Biochemist: The target is bacterial small ribosomal subunit protein uS8: MSVVSDPVADMLTRIRNANKMRHKSLSVPASKLKLEITRILKDEGFIREYKYKEDNKQGQLTIFSSWR

The starting nanobody is: EVQLLESGGGEVQPGGSLRLSCAASGFTFSRAIMSWYRQAPGKQREWVSTIAYNGASEYAESVKGRFTISRDNAKNTLYLQMSSLRAEDTAVYYCAKLVIPFDPIDGELDPIYYWGQGTLVTVKP

Co-folded model of the target and the binder:
């Protein structure tokens, strides 16, 4: 039986895992949905910062963990 | 209390179209992240589409180009326009509200979903 992942749940899991492993940041391919979710996460204090870097495609979203 | 009520399901021929609706109450709909999921008999619940409050949306690859998610914030209603339906689209379709809980001690980010009761879509063989 296959499981089809939710991209929001997938991104949140990756942020949680980066926090648990004390990684400073992670990067994912950007999307309008991911950018909006990430903005909310920063505003609510779940992450420290994020950066968007435009490329020739969808762009790159780098998320910086709230751990210091 | 969060309430979600799906409607619009029914039987349809292959290649046909349906529009699902989800009436929402008990929360500020215009600020919520909303999703559609589906569950075929004997299978795990499968993500279909998500829409942010500003209209930004994404789709599962299996439905991209055939399904359109939309929202009407004045009516507190979420929609899923389905077209080019196939037998594999047969499932109970669920409206969902995503909540990201804040836990200041641990920073836990596991999303919480509030689910409606579902509406059955059957695509005839």
């Amino acid at each position: 039986m296959s499981v089809v992942s939710d991209p929001v749940a997938d991104m949140l899991t990756r942020i949680r895992n980066a926090n648990k492993m004390r990684h400073k940041s992670l990067s994912v391919p950007a999307s309008k949905l991911k950018l909006e979710i990430t903005r909310i996460l920063k505003d609510e204090g779940f992450i420290r910062e994020y950066k968007y870097k435009e490329d020739n495609k969808q762009g790159q979203l780098t998320i910086f963990s709230s751990w210091r | 209390e969060v309430q979600l009520l799906e409607s619009g399901g029914g039987e349809v021929q292959p290649g046909g179209s349906l529009r699902l609706s989800c009436a929402a109450s008990g929360f500020t709909f215009s600020r919520a992240i909303m999703s559609w999921y589906r569950q075929a008999p004997g299978k795990q619940r499968e993500w279909v589409s998500t829409i942010a409050y500003n209209g930004a949306s994404e789709y599962a690859e299996s439905v991209k180009g055939r399904f359109t998610i939309s929202r009407d914030n004045a009516k507190n209603t979420l929609y899923l326009q389905m077209s080019s339906l196939r037998a594999e689209d047969t499932a109970v379709y669920y409206c969902a509200k995503l909540v990201i809980p804040f836990d200041p001690i641990d920073g836990e980010l596991d999303p919480i979903y509030y689910w409606g009761q579902g509406t059955l879509v059957t695509v005839k063989p």

Numbering each chain sequentially, how does the binder sit?

Structural biologist: Its CDR3 covers a hydrophobic patch around target Leu12 and Phe46, with salt bridges to Arg16. CDR2 meets the target helix running from Lys32 past Ile40, and the framework rests against target Asp6. All structures and outcomes here come from computational prediction, with no experiment behind them.

Biochemist: What does Ala56→Ile/Pro111→Phe do?

Structural biologist: In CDR2, Ala56 touches target Lys32; in CDR3, Pro111 touches target Ala9 and Leu12. Predicted binding is improved, making this the running best. Ile56 additionally reaches target Leu33, and Phe111 target Thr13. Larger hydrophobic side chains probably cover the helices better, though neither replacement is tested alone.

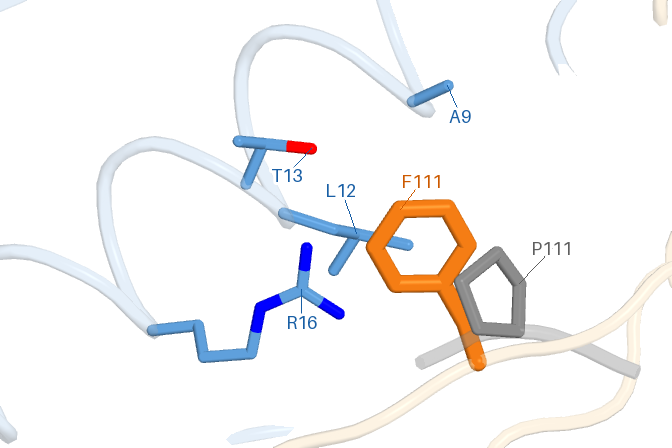
Pro111→Phe, old side chain gray and new orange, with target Ala9, Leu12, Thr13 and Arg16 in blue. Throughout, dashed lines are the polar contacts of just the one model drawn; only those that persist from model to model count as bonds in the text.

Biochemist: And Glu58→Arg/Phe111→Thr?

Structural biologist: CDR2's Glu58 hydrogen-bonds to target Ser31 and leans on Leu33, while Phe111 covers target Ala9, Leu12 and Thr13. This variant scores far below the running best. No reliable pose emerges, so repulsion from target Lys32 and lost aromatic packing are only guesses.

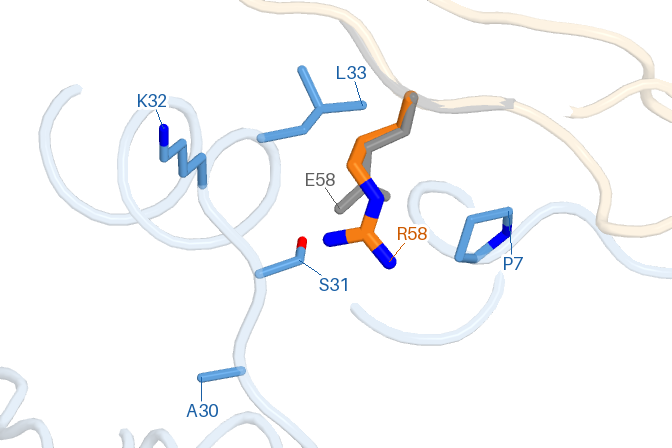
Glu58→Arg laid onto the earlier pose, near target Ser31, Lys32 and Leu33.

Biochemist: What about Ala52→Glu/Ile100→Leu?

Structural biologist: Ala52 in CDR2 grazes target Leu33 and Glu36; Ile100 in CDR3 contacts target Leu12 and Phe46. Predicted binding is essentially unchanged, so neither is kept. Glu52 packs more closely but brings like charge beside target Glu36, and Leu100 makes only light contact. Gains and losses may cancel.

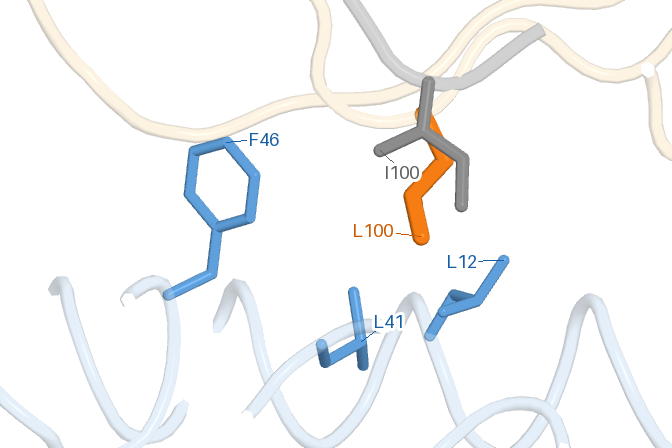
Ile100→Leu with target Leu12, Leu41 and Phe46.

Biochemist: How does Tyr53→His/Ile56→Arg fare?

Structural biologist: CDR2's Tyr53 hydrogen-bonds to target Glu36 and Arg39 and touches Ile40; Ile56 lies against target Lys32 and Leu33. The pair comes out behind in the prediction. Its placement is uncertain, but arginine may be unwelcome beside the positive lysine.

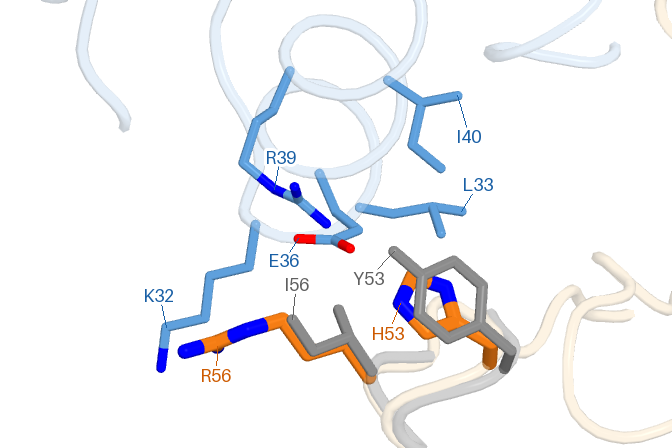
Tyr53→His/Ile56→Arg with target Lys32, Leu33, Glu36, Arg39 and Ile40.

Biochemist: And Ile100→Met alone?

Structural biologist: Ile100 sits against target Leu12 and Phe46. The variant scores about level, and isoleucine stays. Methionine keeps target Leu12 and trades Phe46 for Leu41, suggesting that this patch accepts different hydrophobic shapes.

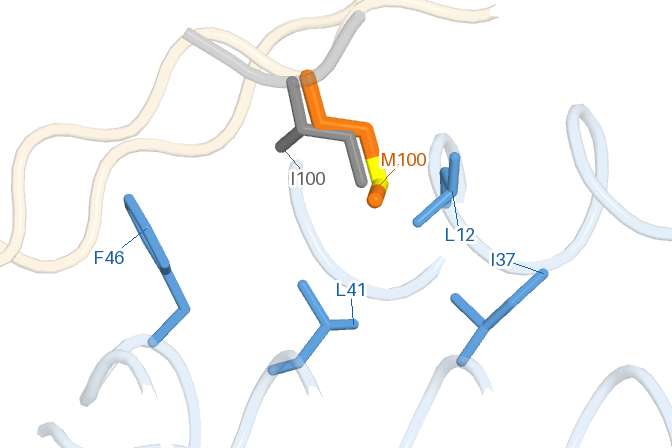
Ile100→Met with target Leu12, Ile37, Leu41 and Phe46.

Biochemist: What happens with Glu58→Ile/Leu98→Phe?

Structural biologist: Glu58 engages target Ser31 and Leu33, and CDR3's Leu98 touches target Leu12. This variant is far less likely to bind, by the model. There is no dependable pose to explain why, although the ring or the branched isoleucine might crowd the interface.

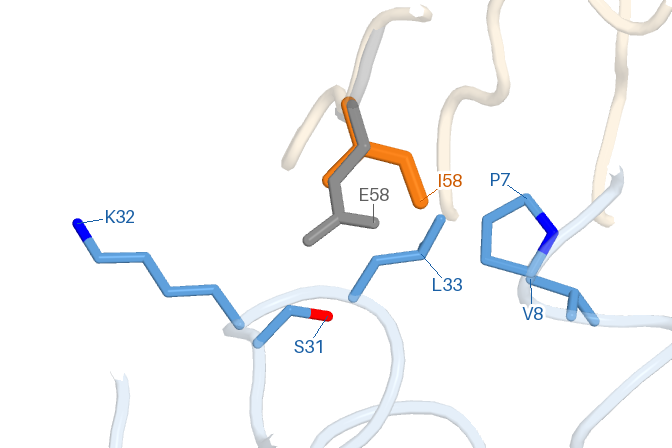
Glu58→Ile laid onto the earlier pose, near target Pro7, Ser31 and Leu33.

Biochemist: And Tyr53→Pro?

Structural biologist: That removes the tyrosine touching target Ile40 and hydrogen-bonding to Glu36 and Arg39. Predicted binding is greatly improved, and this becomes the running best. Pro53 retains the Ile40 contact, binder Arg31 gains a salt bridge to target Glu44, and framework contacts with target Val3 and Val4 disappear. Perhaps the compact, rigid proline lets the binder settle differently, outweighing the lost hydrogen bonds.

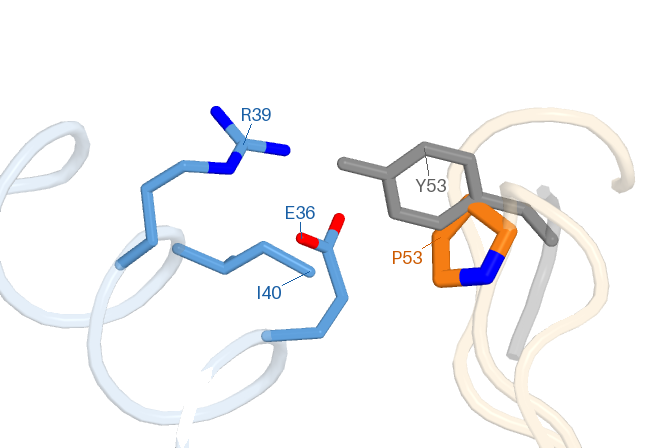
Tyr53→Pro with target Glu36, Arg39 and Ile40.

Biochemist: What about Glu108→Leu/Leu109→Tyr in CDR3?

Structural biologist: In the running best, Glu108 rests on target Lys20, and Leu109 on target Ile15 and Phe46. The pair comes out ahead in the prediction and is carried forward. Leu108 nestles against target Ile15, Arg16, Leu41 and Phe46, with a backbone hydrogen bond to Asn19, while Tyr109 only brushes target Arg16. Binder Phe102 gains target Gly45, and binder Asp106 forms a salt bridge with target Arg22. The loop apparently rearranges so that position 108 fills the hydrophobic patch, though either replacement could drive that.

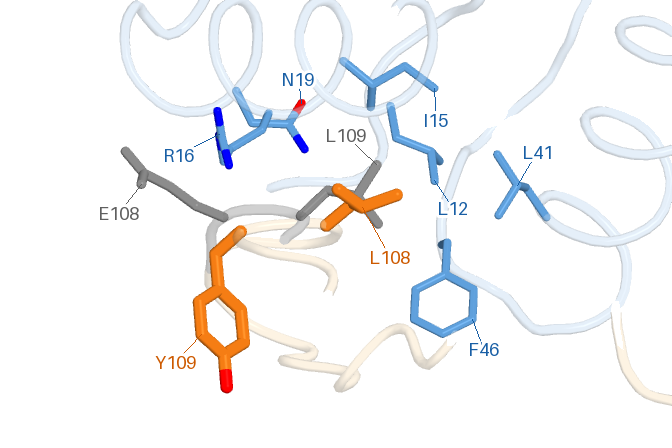
Glu108→Leu/Leu109→Tyr, the old binder laid onto the new pose, with target Ile15, Arg16, Asn19, Leu41 and Phe46.

Biochemist: And Phe102→Tyr?

Structural biologist: Phe102 lies over target Gly45 and Phe46. The prediction hardly moves, so phenylalanine remains. Tyrosine only skims target Glu44 and Phe46, so close packing here may be dispensable.

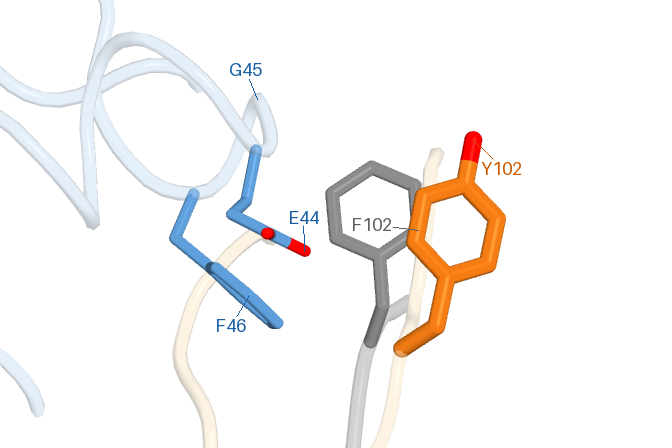
Phe102→Tyr with target Glu44, Gly45 and Phe46.

Biochemist: How does Ile100→Leu/Leu108→Lys compare?

Structural biologist: Both original residues contact the hydrophobic patch around target Phe46. The combination is predicted to impair binding. Leu100 keeps Phe46, but Lys108 finds no stable partner. Since Leu100 is tolerated in an earlier pairing, I suspect the charged lysine, which is costly to bury.

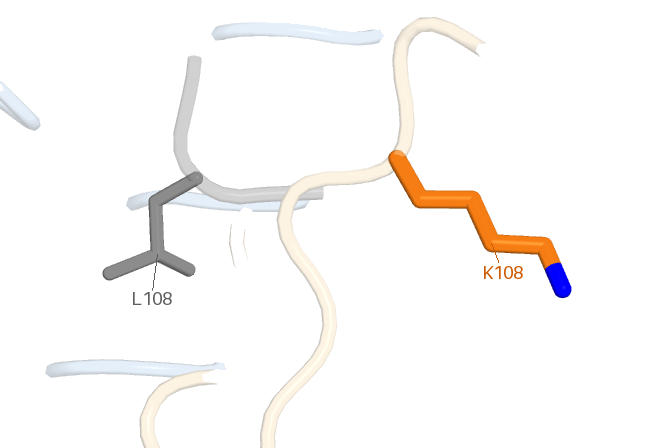
Leu108→Lys, with the old binder laid onto the new pose.

Biochemist: What does Asp106→Glu do?

Structural biologist: Asp106 pairs with target Arg22. Predicted binding is about the same, and aspartate stays. Glu106 loses the salt bridge and just grazes target Asn19, suggesting that the bridge contributes little.

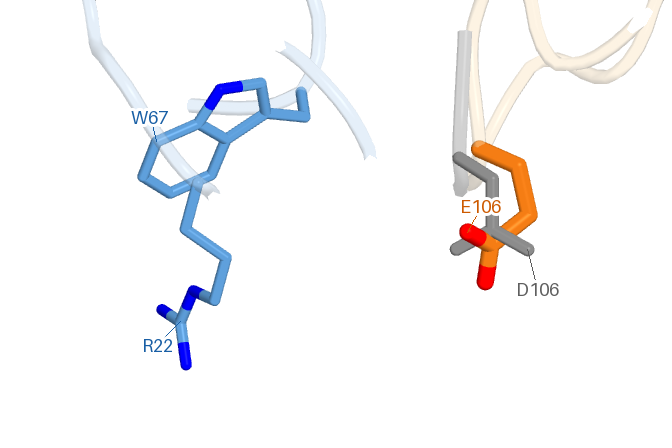
Asp106→Glu with target Arg22 and Trp67.

Biochemist: And Glu58→Asp/Gly107→Leu?

Structural biologist: Glu58 contacts target Ser31 and Leu33; CDR3's Gly107 lightly touches target Asn19, Phe46 and Ser66. The variant scores below the running best. Asp58 loses the hydrogen bond, and Leu107 reaches target Trp67 while its loop loses contacts with target Ile15, Arg22 and Gly45. Glycine may permit a loop shape that leucine disfavors, but the two effects are not separated.

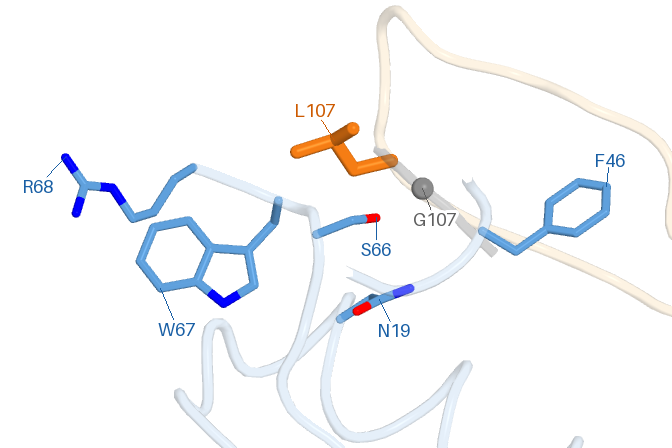
Gly107→Leu with target Asn19, Phe46, Ser66 and Trp67.

Biochemist: What about Phe111→Tyr/Tyr113→Phe?

Structural biologist: Phe111 covers target Ala9, Leu12 and Thr13, and nearby Tyr113 hydrogen-bonds to target Asp6. The prediction is roughly a tie, so neither is adopted. Tyr111 keeps the packing and adds hydrogen bonds to target Thr13 and the Ala9 backbone; Phe113 loses its bond but touches target Ala9. These changes may offset each other.

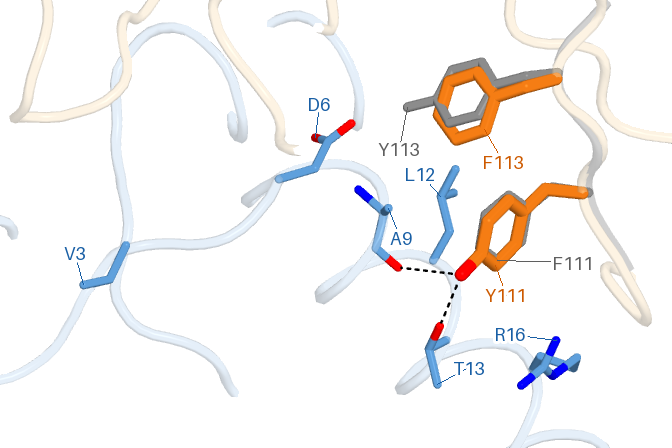
Phe111→Tyr/Tyr113→Phe with target Asp6, Ala9, Leu12 and Thr13.

Biochemist: And Pro101→Val/Leu108→Ala?

Structural biologist: CDR3's Pro101 brushes target Phe46, while Leu108 fills the patch around target Ile15 and Leu41. Predicted binding is sharply reduced. Val101 has no consistent contact, Ala108 shifts to target Lys20, and the loop lets go of target Gly45 and Arg22. Alanine is probably too small for the patch, and losing proline may also loosen the loop.

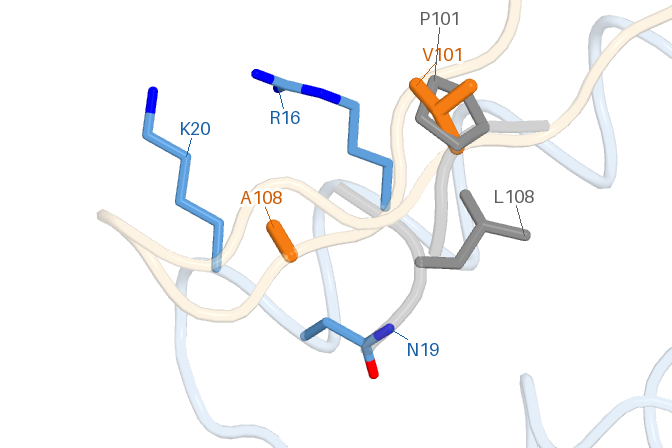
Pro101→Val/Leu108→Ala, the old binder laid onto the new pose, with target Arg16, Asn19 and Lys20.

Biochemist: How does Glu58→Ser/Asp110→Glu fare?

Structural biologist: Glu58 bonds to target Ser31 and touches Leu33; CDR3's Asp110 pairs with target Arg16. The variant is about as likely to bind, by the model, so the running best stands. Glu110 preserves the salt bridge, and Ser58 touches target Leu33 without the Ser31 hydrogen bond, which therefore seems inessential.

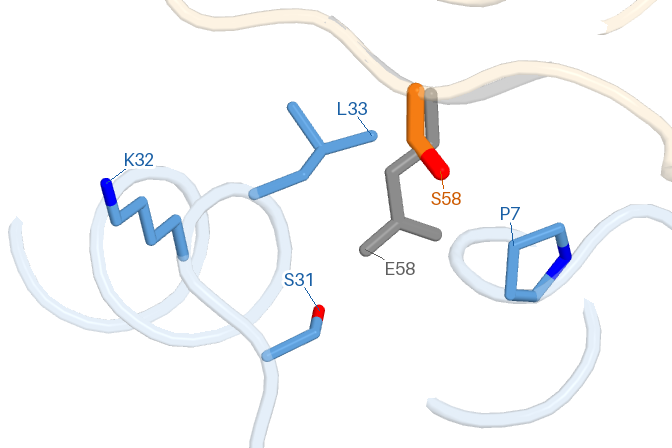
Glu58→Ser with target Pro7, Ser31, Lys32 and Leu33.

Biochemist: And Pro101→Val/Leu108→Met?

Structural biologist: Again, Pro101 grazes target Phe46 and Leu108 occupies the hydrophobic patch. This pair comes out behind in the prediction. Val101 lacks a lasting contact, Met108 lies on target Asn19 and Lys20, and the same loop contacts are lost. With Val101 in both variants, methionine costs less than alanine, perhaps because it offers more surface.

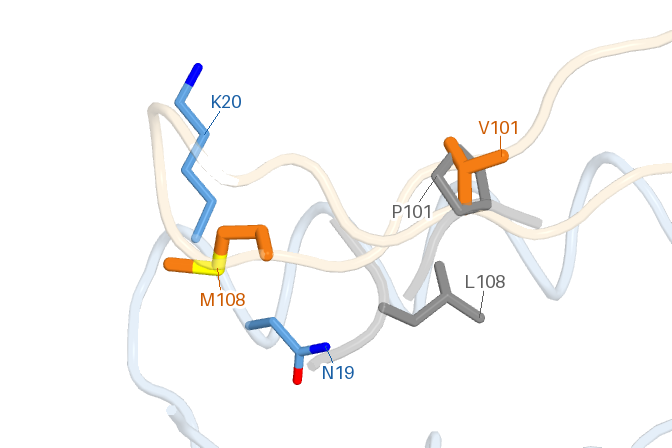
Pro101→Val/Leu108→Met, the old binder laid onto the new pose, with target Asn19 and Lys20.

Biochemist: Which design is best overall?

Structural biologist: The one carrying Tyr53→Pro/Ala56→Ile/Glu108→Leu/Leu109→Tyr/Pro111→Phe. It scores far above the start, with a confidently predicted interface.

Its sequence is: EVQLLESGGGEVQPGGSLRLSCAASGFTFSRAIMSWYRQAPGKQREWVSTIAPNGISEYAESVKGRFTISRDNAKNTLYLQMSSLRAEDTAVYYCAKLVIPFDPIDGLYDFIYYWGQGTLVTVKP

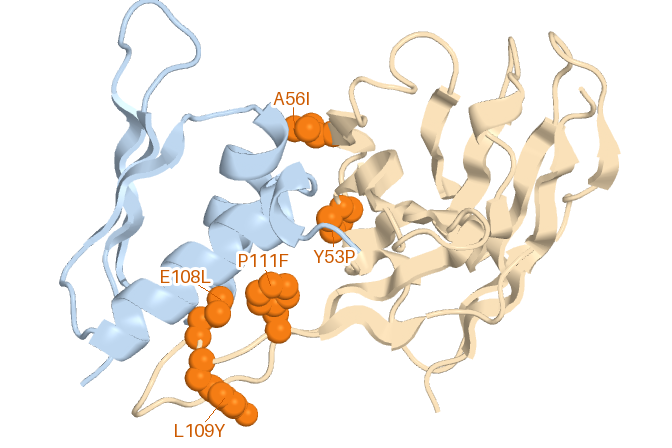
The whole complex, target pale blue and binder pale orange, with side chains that differ from the start as orange spheres.

Biochemist: So what does this target want from a binder?

Structural biologist: The predictions favor hydrophobic coverage of the target surface around Leu12, Ile15, Leu41 and Phe46. On the binder, that means leucine at 98 and 108, isoleucine or a similar side chain at 100, and an aromatic ring at 111. Along the target's Lys32 to Ile40 stretch, they favor compact Pro53 and hydrophobic Ile56.

Polar contacts surround this core: binder Arg31 with target Glu44, an acid at binder 110 with target Arg16, and binder Tyr37 with target Asp6. Some other polar bonds can go at little predicted cost, and binder position 58 appears to accept glutamate or serine.

The predictions discourage lysine, alanine or methionine at binder 108, arginine at 56, arginine or isoleucine at 58, phenylalanine at 98, threonine at 111, and replacing the potentially loop-shaping Pro101 or Gly107. Those cautions come from paired replacements, so individual blame remains uncertain.